# Side-chain swaps in a minibinder for an archaeal KEOPS component

The starting design is an 86-residue minibinder that lays its third and fourth helices against a mostly helical surface of its target, a component of the archaeal KEOPS complex.

Target sequence: MIHEIRGARAAIDDPEAVLRNAAAWAAGHGVEVLLADARAVVGRDHIESAVRHGERAKDQRAMATHTLAMESLLYLSGRRQIADAISVAGIRKGTTGVAVVVFGDTLAADFLEAMGWSADPTLLDAARKDLEVLGIREPERATVPRRREADLALERVALVDLEK

Starting design: SNLTFRERVIEKIKNNMDKFNDEEQEIAEMVIEELKKVDGENEDLTVKEIKKKIKKVHAEAKKKFGPSTLISAFFKLFTLVQDVAN

Backbone model:
Amino acid sequence: MIHEIRGARAAIDDPEAVLRNAAAWAAGHGVEVLLADARAVVGRDHIESAVRHGERAKDQRAMATHTLAMESLLYLSGRRQIADAISVAGIRKGTTGVAVVVFGDTLAADFLEAMGWSADPTLLDAARKDLEVLGIREPERATVPRRREADLALERVALVDLEK
Amino acid sequence: SNLTFRERVIEKIKNNMDKFNDEEQEIAEMVIEELKKVDGENEDLTVKEIKKKIKKVHAEAKKKFGPSTLISAFFKLFTLVQDVAN
């Protein structure tokens, strides 16, 4: 399945309006779009893994949610219920960095332009992220070298399918 | 043959063992061993009950293996479980 992942600078005051605008744009282009708060993204590999897990769930007809975008948000957040996933990783009032996934080809730049957002791939970097956003706390963080802390986020992605 | 869901999962993992590297095969064997532990051999196990047993193995495997091995092994294992469920 083809998707594009971008970090974008934004200034979100009304997240519901942003979500409606993104959904309208996506519908007009025959694609889905996922918007997540970049604070919840711990490296490009983290959101890539979340998207791949969502795509597999769709391919196996095993999605817990109605859309690929929402399914991928479950995996990104490490949560099993969509309300928890939105609380952890959804955009909100005051979001300044957005992780954007366009489930399509060659459309991500057009989407960012339509939203008035500037691309910034460093927003996806693991280096300055607070793992507590995902519920990963100091005792767990101490189980790996600092350079491997992003692997804990990847583990949370994998565990979503194993939770009750 | 009329295999239970649990037995079909065990067979599916065994038949795909070549897709696992050496460390992942050790984890897959731990899952097979856990699924063989039954107090009632003919009891009906749901997908949720299978996942609960696999989650128990994950907790044990985490004591021995690093995150990248765990991520890869359990992605493959869940793919196979869902294939059987479908």
């Amino acid at each position: 399945m083809i998707h594009e992942i971008r970090g974008a600078r934004a200034a979100i005051d009304d997240p519901e309006a942003v979500l409606r605008n993104a959904a309208a744009w996506a519908a007009g282009h025959g694609v889905e779009v996922l918007l997540a708060d970049a604070r919840a993204v711990v490296g490009r590999d983290h959101i890539e893994s979340a998207v791949r897990h969502g795509e597999r769930a769709k391919d196996q007809r095993a999605m817990a949610t109605h859309t690929l975008a929402m399914e991928s948000l479950l995996y990104l957040s490490g949560r099993r219920q969509i309300a928890d996933a939105i609380s952890v990783a959804g955009i909100r009032k005051g979001t300044t960095g957005v992780a954007v996934v366009v489930f399509g080809d060659t459309l991500a730049a057009d989407f960012l332009e339509a939203m008035g957002w500037s691309a910034d791939p460093t927003l996806l970097d693991a280096a300055r992220k607070d793992l507590e956003v995902l519920g990963i706390r100091e005792p767990e963080r101490a189980t790996v070298p600092r350079r491997r802390e992003a692997d804990l986020a990847l583990e949370r992605v994998a565990l979503v399918d194993l939770e009750k | 043959s009329n295999l239970t869901f649990r037995e079909r999962v065990i067979e599916k993992i065994k038949n795909n063992m070549d897709k696992f590297n050496d460390e992942e095969q050790e984890i897959a064997e731990m899952v097979i061993e856990e699924l063989k532990k039954v107090d009632g051999e003919n009891e009906d196990l749901t997908v949720k009950e299978i996942k609960k047993k696999i989650k128990k193995v994950h907790a044990e495997a985490k004591k021995k293996f690093g995150p990248s091995t765990l991520i890869s092994a359990f992605f493959k294992l869940f793919t196979l479980v869902q294939d059987v469920a479908n």

Binder helix 3 meets the target between Glu155 and Leu162. Helix 4 runs from target Asp151 and Leu154 across to His53, Arg56 and Gln60. All structures and binding effects here are computed, with none measured by experiment.

Each mutant is made from and compared with the reference, the best design so far, which is initially the starting design.

## The two contact helices

What happens with Pro67Arg and Ser68Tyr, at the start of helix 4? Predicted binding is essentially unchanged. Arg67 keeps the proline's contact with target Asp151, touches Leu152, hydrogen-bonds to Thr143 and forms a salt bridge with Glu155. Ser68 grazes target Arg148, whereas Tyr68 finds no lasting partner. The added contacts bring no net gain, and neither swap is kept.

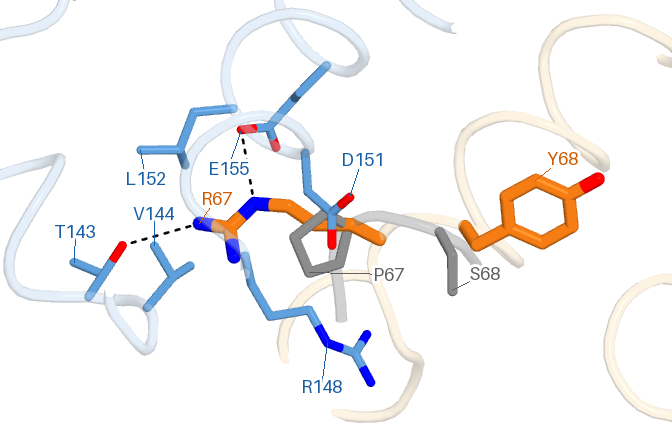
Pro67Arg and Ser68Tyr, with old side chains in gray, new ones in orange, and target residues including Thr143, Asp151 and Glu155 in blue. Throughout, dashed lines are the polar contacts of just the one model drawn; the text goes by what most predictions agree on, which may be fewer bonds.

How does Thr79Arg fare, farther along helix 4? It is predicted to impair binding. Thr79 hydrogen-bonds to target Arg56 and, through its backbone, to Gln60, but the mutant cannot be placed reliably. A long, positive side chain may crowd and repel the target's arginine.

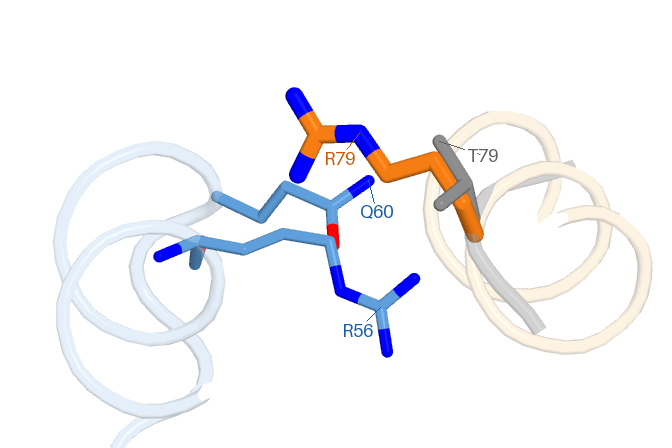
Thr79Arg, overlaid on the reference pose, beside target Arg56 and Gln60.

What about Lys48Asp with Lys62Met, both in helix 3? The calculation disfavors the pair. Lys48 has no steady partner, while Lys62 forms a salt bridge with target Glu155 that methionine cannot make. That loss is a plausible cause, though the mutant's pose is uncertain and the swaps come together.

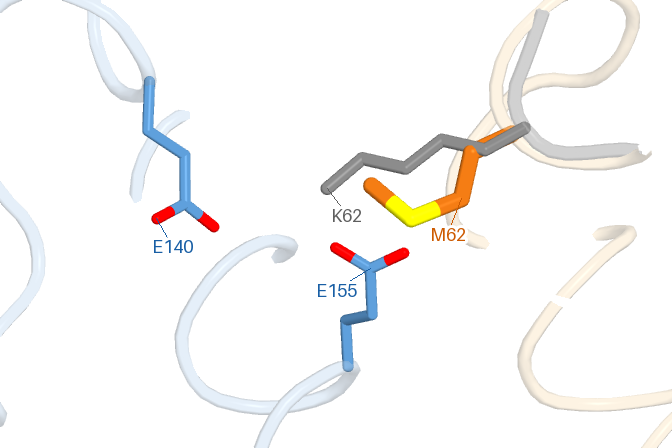
Lys62Met, laid onto the reference pose, near target Glu140 and Glu155.

## The binder's C-terminal end

What do Asp83Thr in helix 4 and Asn86His in the terminal loop do together? Predicted binding is reduced. Both original residues hydrogen-bond to target Gln60, with Asn86 reaching its backbone. The mutant has no dependable pose, so disruption of those bonds is only an inference.

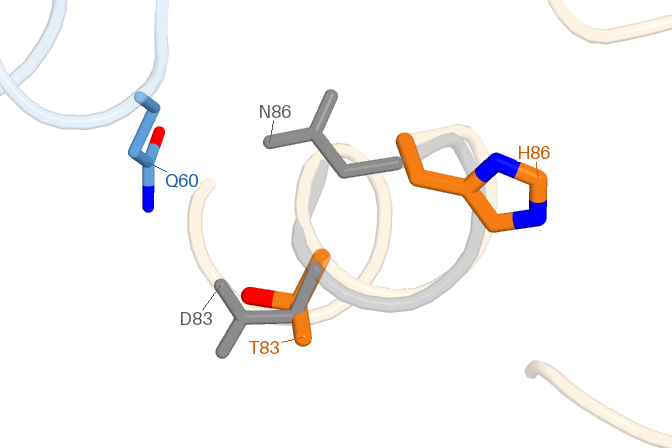
Asp83Thr and Asn86His beside target Gln60.

And Asp83His on its own? This mutant is inferior by the score, and its placement is unclear. Histidine can form hydrogen bonds, but its ring may not meet target Gln60 at the distance and angle that aspartate does.

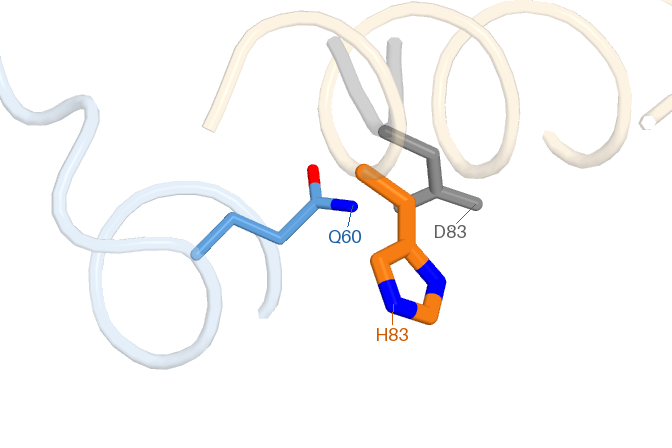
Asp83His next to target Gln60.

## Charged and aromatic contacts

What follows from reversing a charge on helix 3 with Lys62Glu? The swap is predicted to impair binding. No trustworthy pose emerges, but an acid now replaces the salt-bridge partner of target Glu155, probably turning attraction into repulsion.

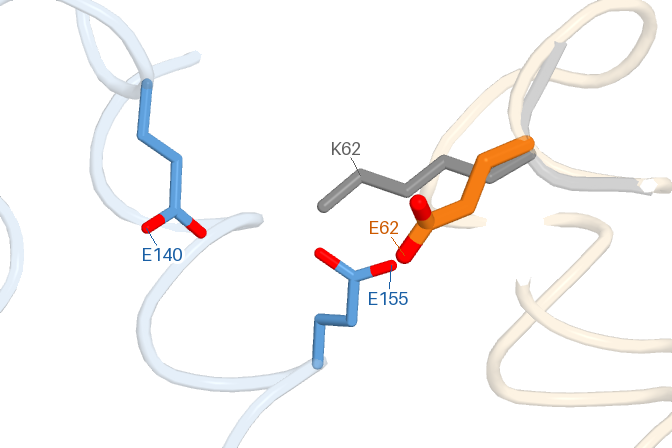
Lys62Glu, superimposed on the reference pose, with target Glu140 and Glu155.

How does helix 4 respond to Phe75Tyr and Phe78Tyr? The double swap is disfavored by the calculation. In the reference, Phe75 rests on target His53 and Arg56, and Phe78 on target Asp161. The added hydroxyls may be awkward to bury, although an uncertain pose leaves neither tyrosine singled out.

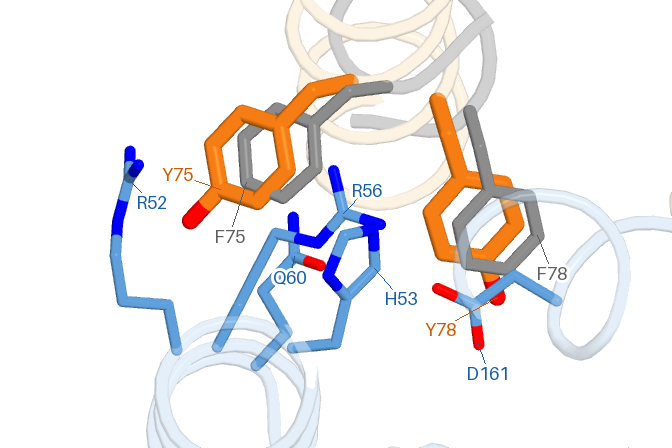
Phe75Tyr and Phe78Tyr among target residues including His53, Arg56 and Asp161.

What if a helix 4 acid turns hydrophobic, as in Asp83Ile? Predicted binding falls, and the complex is poorly defined. Isoleucine's side chain cannot hydrogen-bond to target Gln60. Taken with the threonine and histidine mutants, this suggests that aspartate's shape or charge matters here.

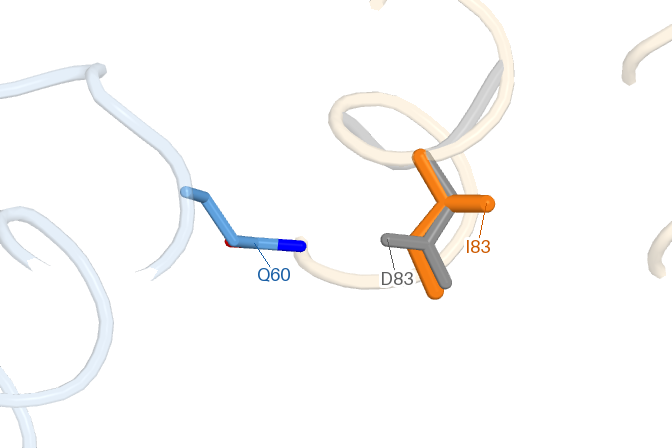
Asp83Ile, placed on the reference pose, beside target Gln60.

Where does His58Arg, in helix 3, leave the design? It is inferior by the score. His58 lies against target Glu155 and Leu159. Arginine might complement the acid yet fit this spot less well than a compact ring, though there is no reliable pose to confirm that.

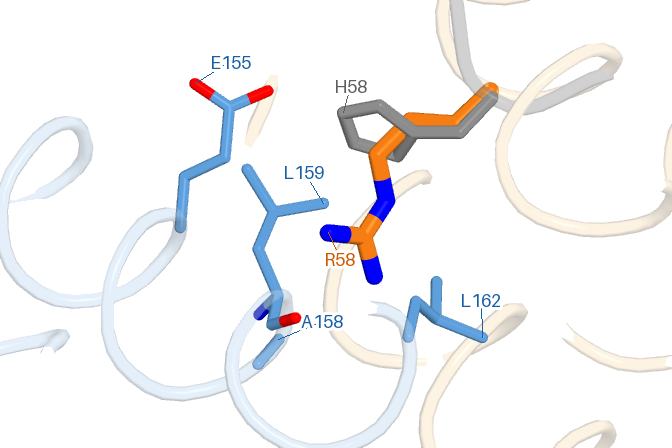
His58Arg, overlaid on the reference pose, with target Glu155, Ala158, Leu159 and Leu162.

What comes of exchanging one positive residue for another, with Lys62Arg? Predicted binding is greatly improved. Arg62 keeps the salt bridge to target Glu155 and adds a hydrogen bond to Thr143, perhaps because its broad guanidinium group can serve both partners. Elsewhere, binder Lys51 gains contact with target Leu162, and binder Pro67 with target Val144 and Glu155. This mutant becomes the reference.

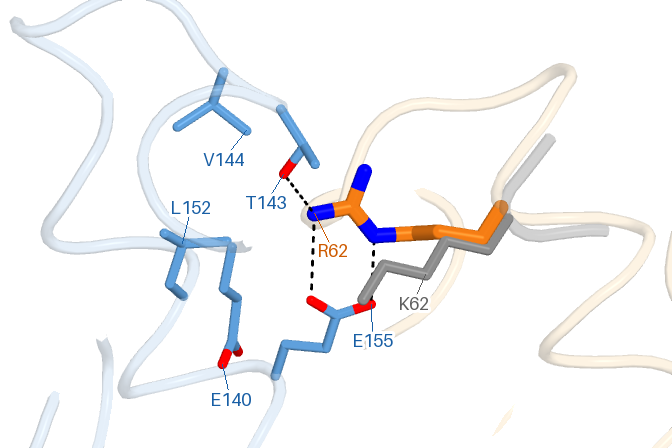
Lys62Arg with nearby target residues, including Thr143, Val144 and Glu155.

## Along the target's C-terminal helix

How does Phe78Met, in helix 4, compare? The score puts it about level with the reference. Methionine keeps the contact with target Asp161 and also reaches Leu162, so a flexible hydrophobic chain seems able to stand in for the ring. The reference retains Phe78.

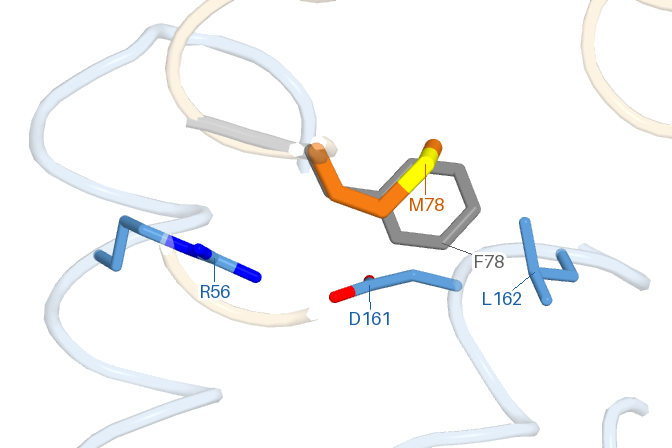
Phe78Met near target Arg56, Asp161 and Leu162.

What is the effect of Ile54Leu in helix 3 with Ser68Arg in helix 4? Together they are predicted to improve binding, and both are carried forward. Leu54 sits against target Leu162 just as isoleucine does. Where Ser68 only brushes the target, Arg68 forms a salt bridge with its Asp151, despite lying near the like charge of its Arg148. The bridge could explain the gain, but neither swap is tested alone.

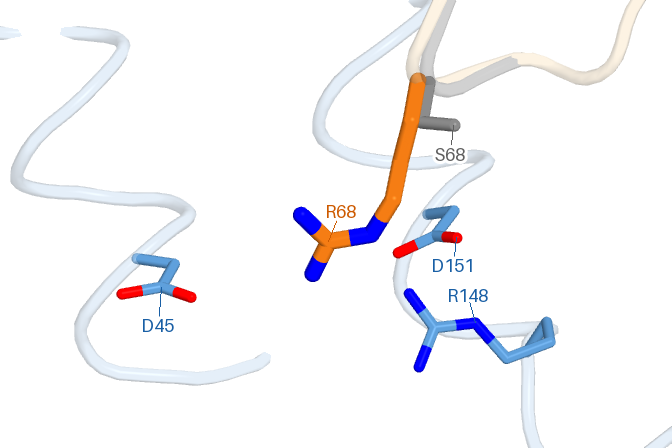
Ser68Arg among target Asp45, Arg148 and Asp151.

What happens when Ile71Ala shortens a side chain in helix 4? The calculation favors it, making this the new reference. Ile71 touches target Leu154, Glu155 and Ala158, while alanine touches only Leu154. However, binder His58 gains a hydrogen bond to target Glu155, and binder Pro67 and Arg68 now reach target Leu152 and Leu154, respectively. A smaller residue may let its neighbors settle more closely.

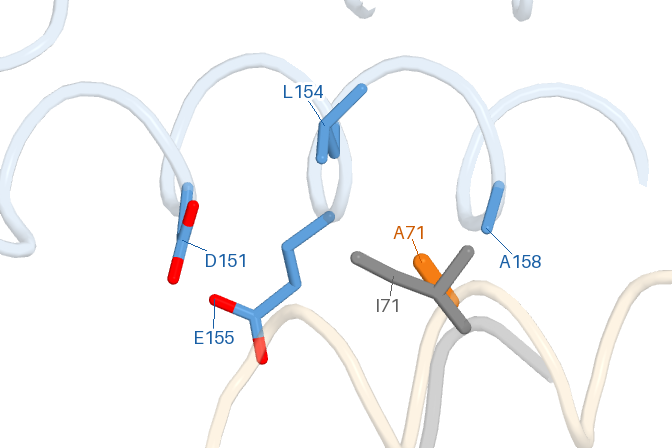
Ile71Ala facing target Asp151, Leu154, Glu155 and Ala158.

What does Lys51Thr do in helix 3? Predicted binding stays about the same. Either residue leans on target Leu162, suggesting that this contact needs no positive charge. Lys51 stays.

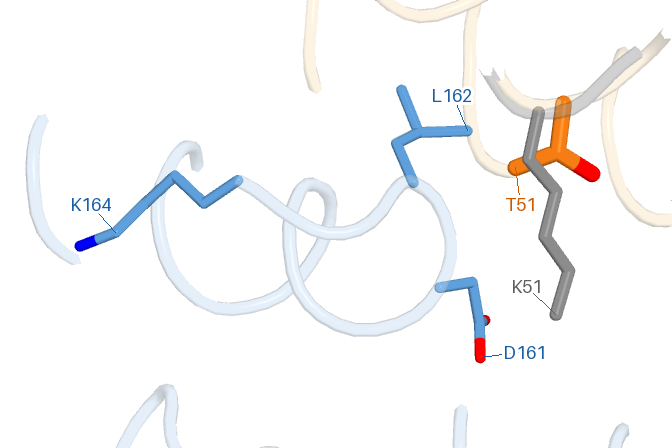
Lys51Thr beside target Asp161, Leu162 and Lys164.

And Lys51Arg, combined with Asn86His at the binder's end? The calculation shows no real preference, so the reference stands. Arg51 still touches target Leu162 and adds hydrogen bonds to the backbones of Asp161 and Lys164, while His86 loses the bond to target Gln60. Gain and loss may cancel, or both may be minor.

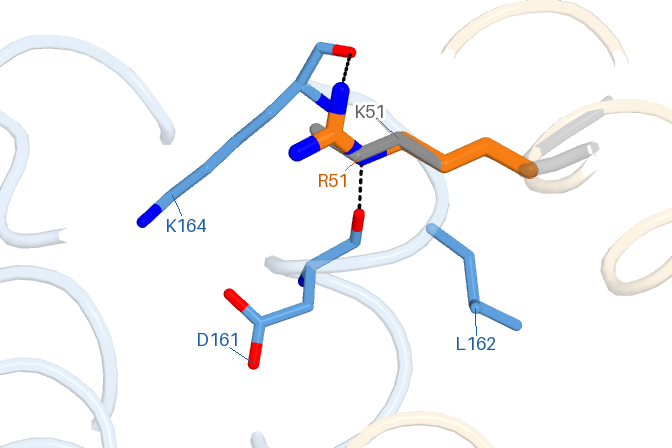
Lys51Arg alongside target Asp161, Leu162 and Lys164.

What results from Asn2Glu, in the binder's N-terminal loop, together with the reversal Arg62Lys? Predicted binding is roughly unchanged, and neither swap is adopted. Position 2 has no stable target contact either way. Lys62 gives up the bond to target Thr143 but retains the salt bridge with Glu155. The contacts do not explain why arginine matters so much earlier and apparently so little here; the intervening swaps may make its extra bond less important.

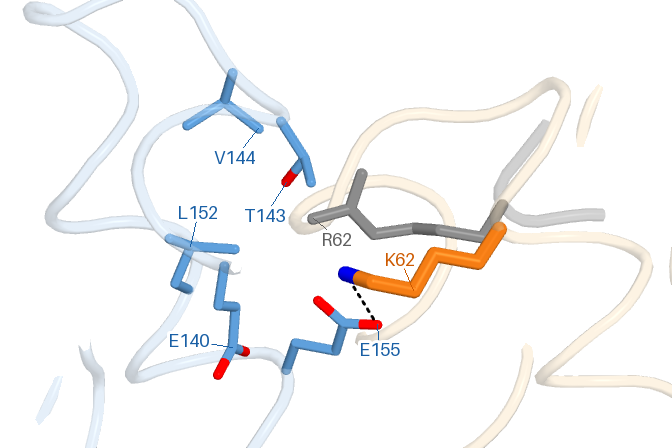
Arg62Lys with target residues including Thr143 and Glu155.

How do His58Leu and Ala71Trp, one on each contact helix, perform? They are predicted to impair binding severely. Leu58 keeps touching target Leu159 but loses both the packing and the hydrogen bond with Glu155. Trp71, for all its bulk, contacts only target Leu154, and binder Phe74 parts from target Leu162. Lost polar contact and crowding could each contribute.

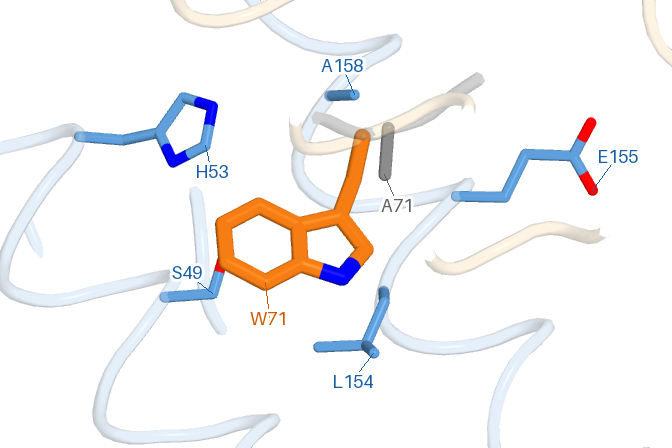
Ala71Trp amid target Ser49, His53, Leu154, Glu155 and Ala158.

## The loop before helix 3

What about the binder loop swap Asn42Asp? It is about equal to the reference by the score and is not kept. Neither side chain makes a lasting contact with the target, which probably leaves the new charge little to act on.

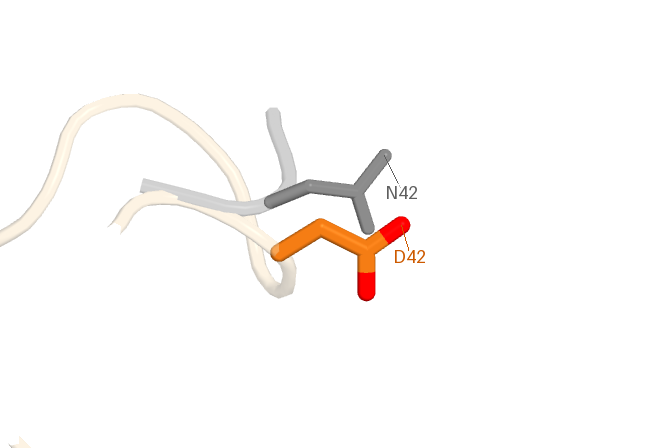
Asn42Asp, with no target residue close enough to be drawn.

## The whole interface

The best design carries Ile54Leu, Lys62Arg, Ser68Arg and Ile71Ala. Its predicted binding is far better than that of the start, and its interface is modelled with confidence.

Final design: SNLTFRERVIEKIKNNMDKFNDEEQEIAEMVIEELKKVDGENEDLTVKEIKKKLKKVHAEARKKFGPRTLASAFFKLFTLVQDVAN

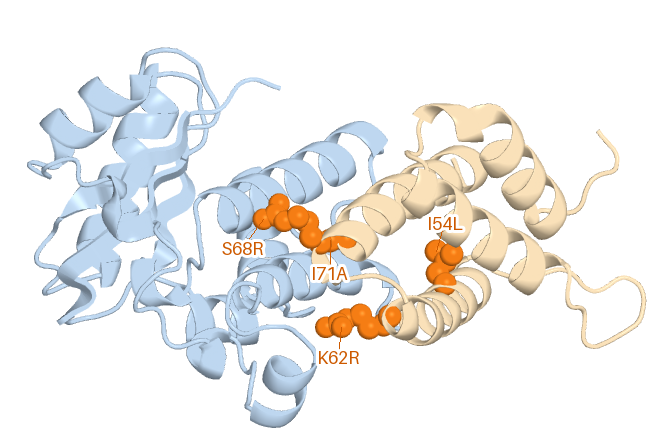
The final complex, with the target in pale blue, the binder in pale orange and the side chains that differ from the start as orange spheres.

The predictions favor positive binder residues facing the target's acids: arginine, or in some settings lysine, at position 62 for Glu155, and arginine at 68 for Asp45 and Asp151, though the latter is supported only alongside Leu54. Nearby, they favor histidine at 58 against target Glu155 and Leu159, and a small residue at 71 against target Leu154.

In the favored design, hydrophobic Leu54 and Phe74 cover target Leu162, Phe75 rests on target His53 and Arg56, and Phe78, for which methionine can substitute, meets target Asp161. Short polar side chains, Thr79 and Asp83, supply hydrogen bonds to target Arg56 and Gln60. Binder position 51 is more permissive.

The calculations argue against an acid at binder position 62, arginine at 58 or 79, and replacing Asp83. They also disfavor paired tyrosines at 75 and 78 and, most strongly, leucine at 58 combined with tryptophan at 71.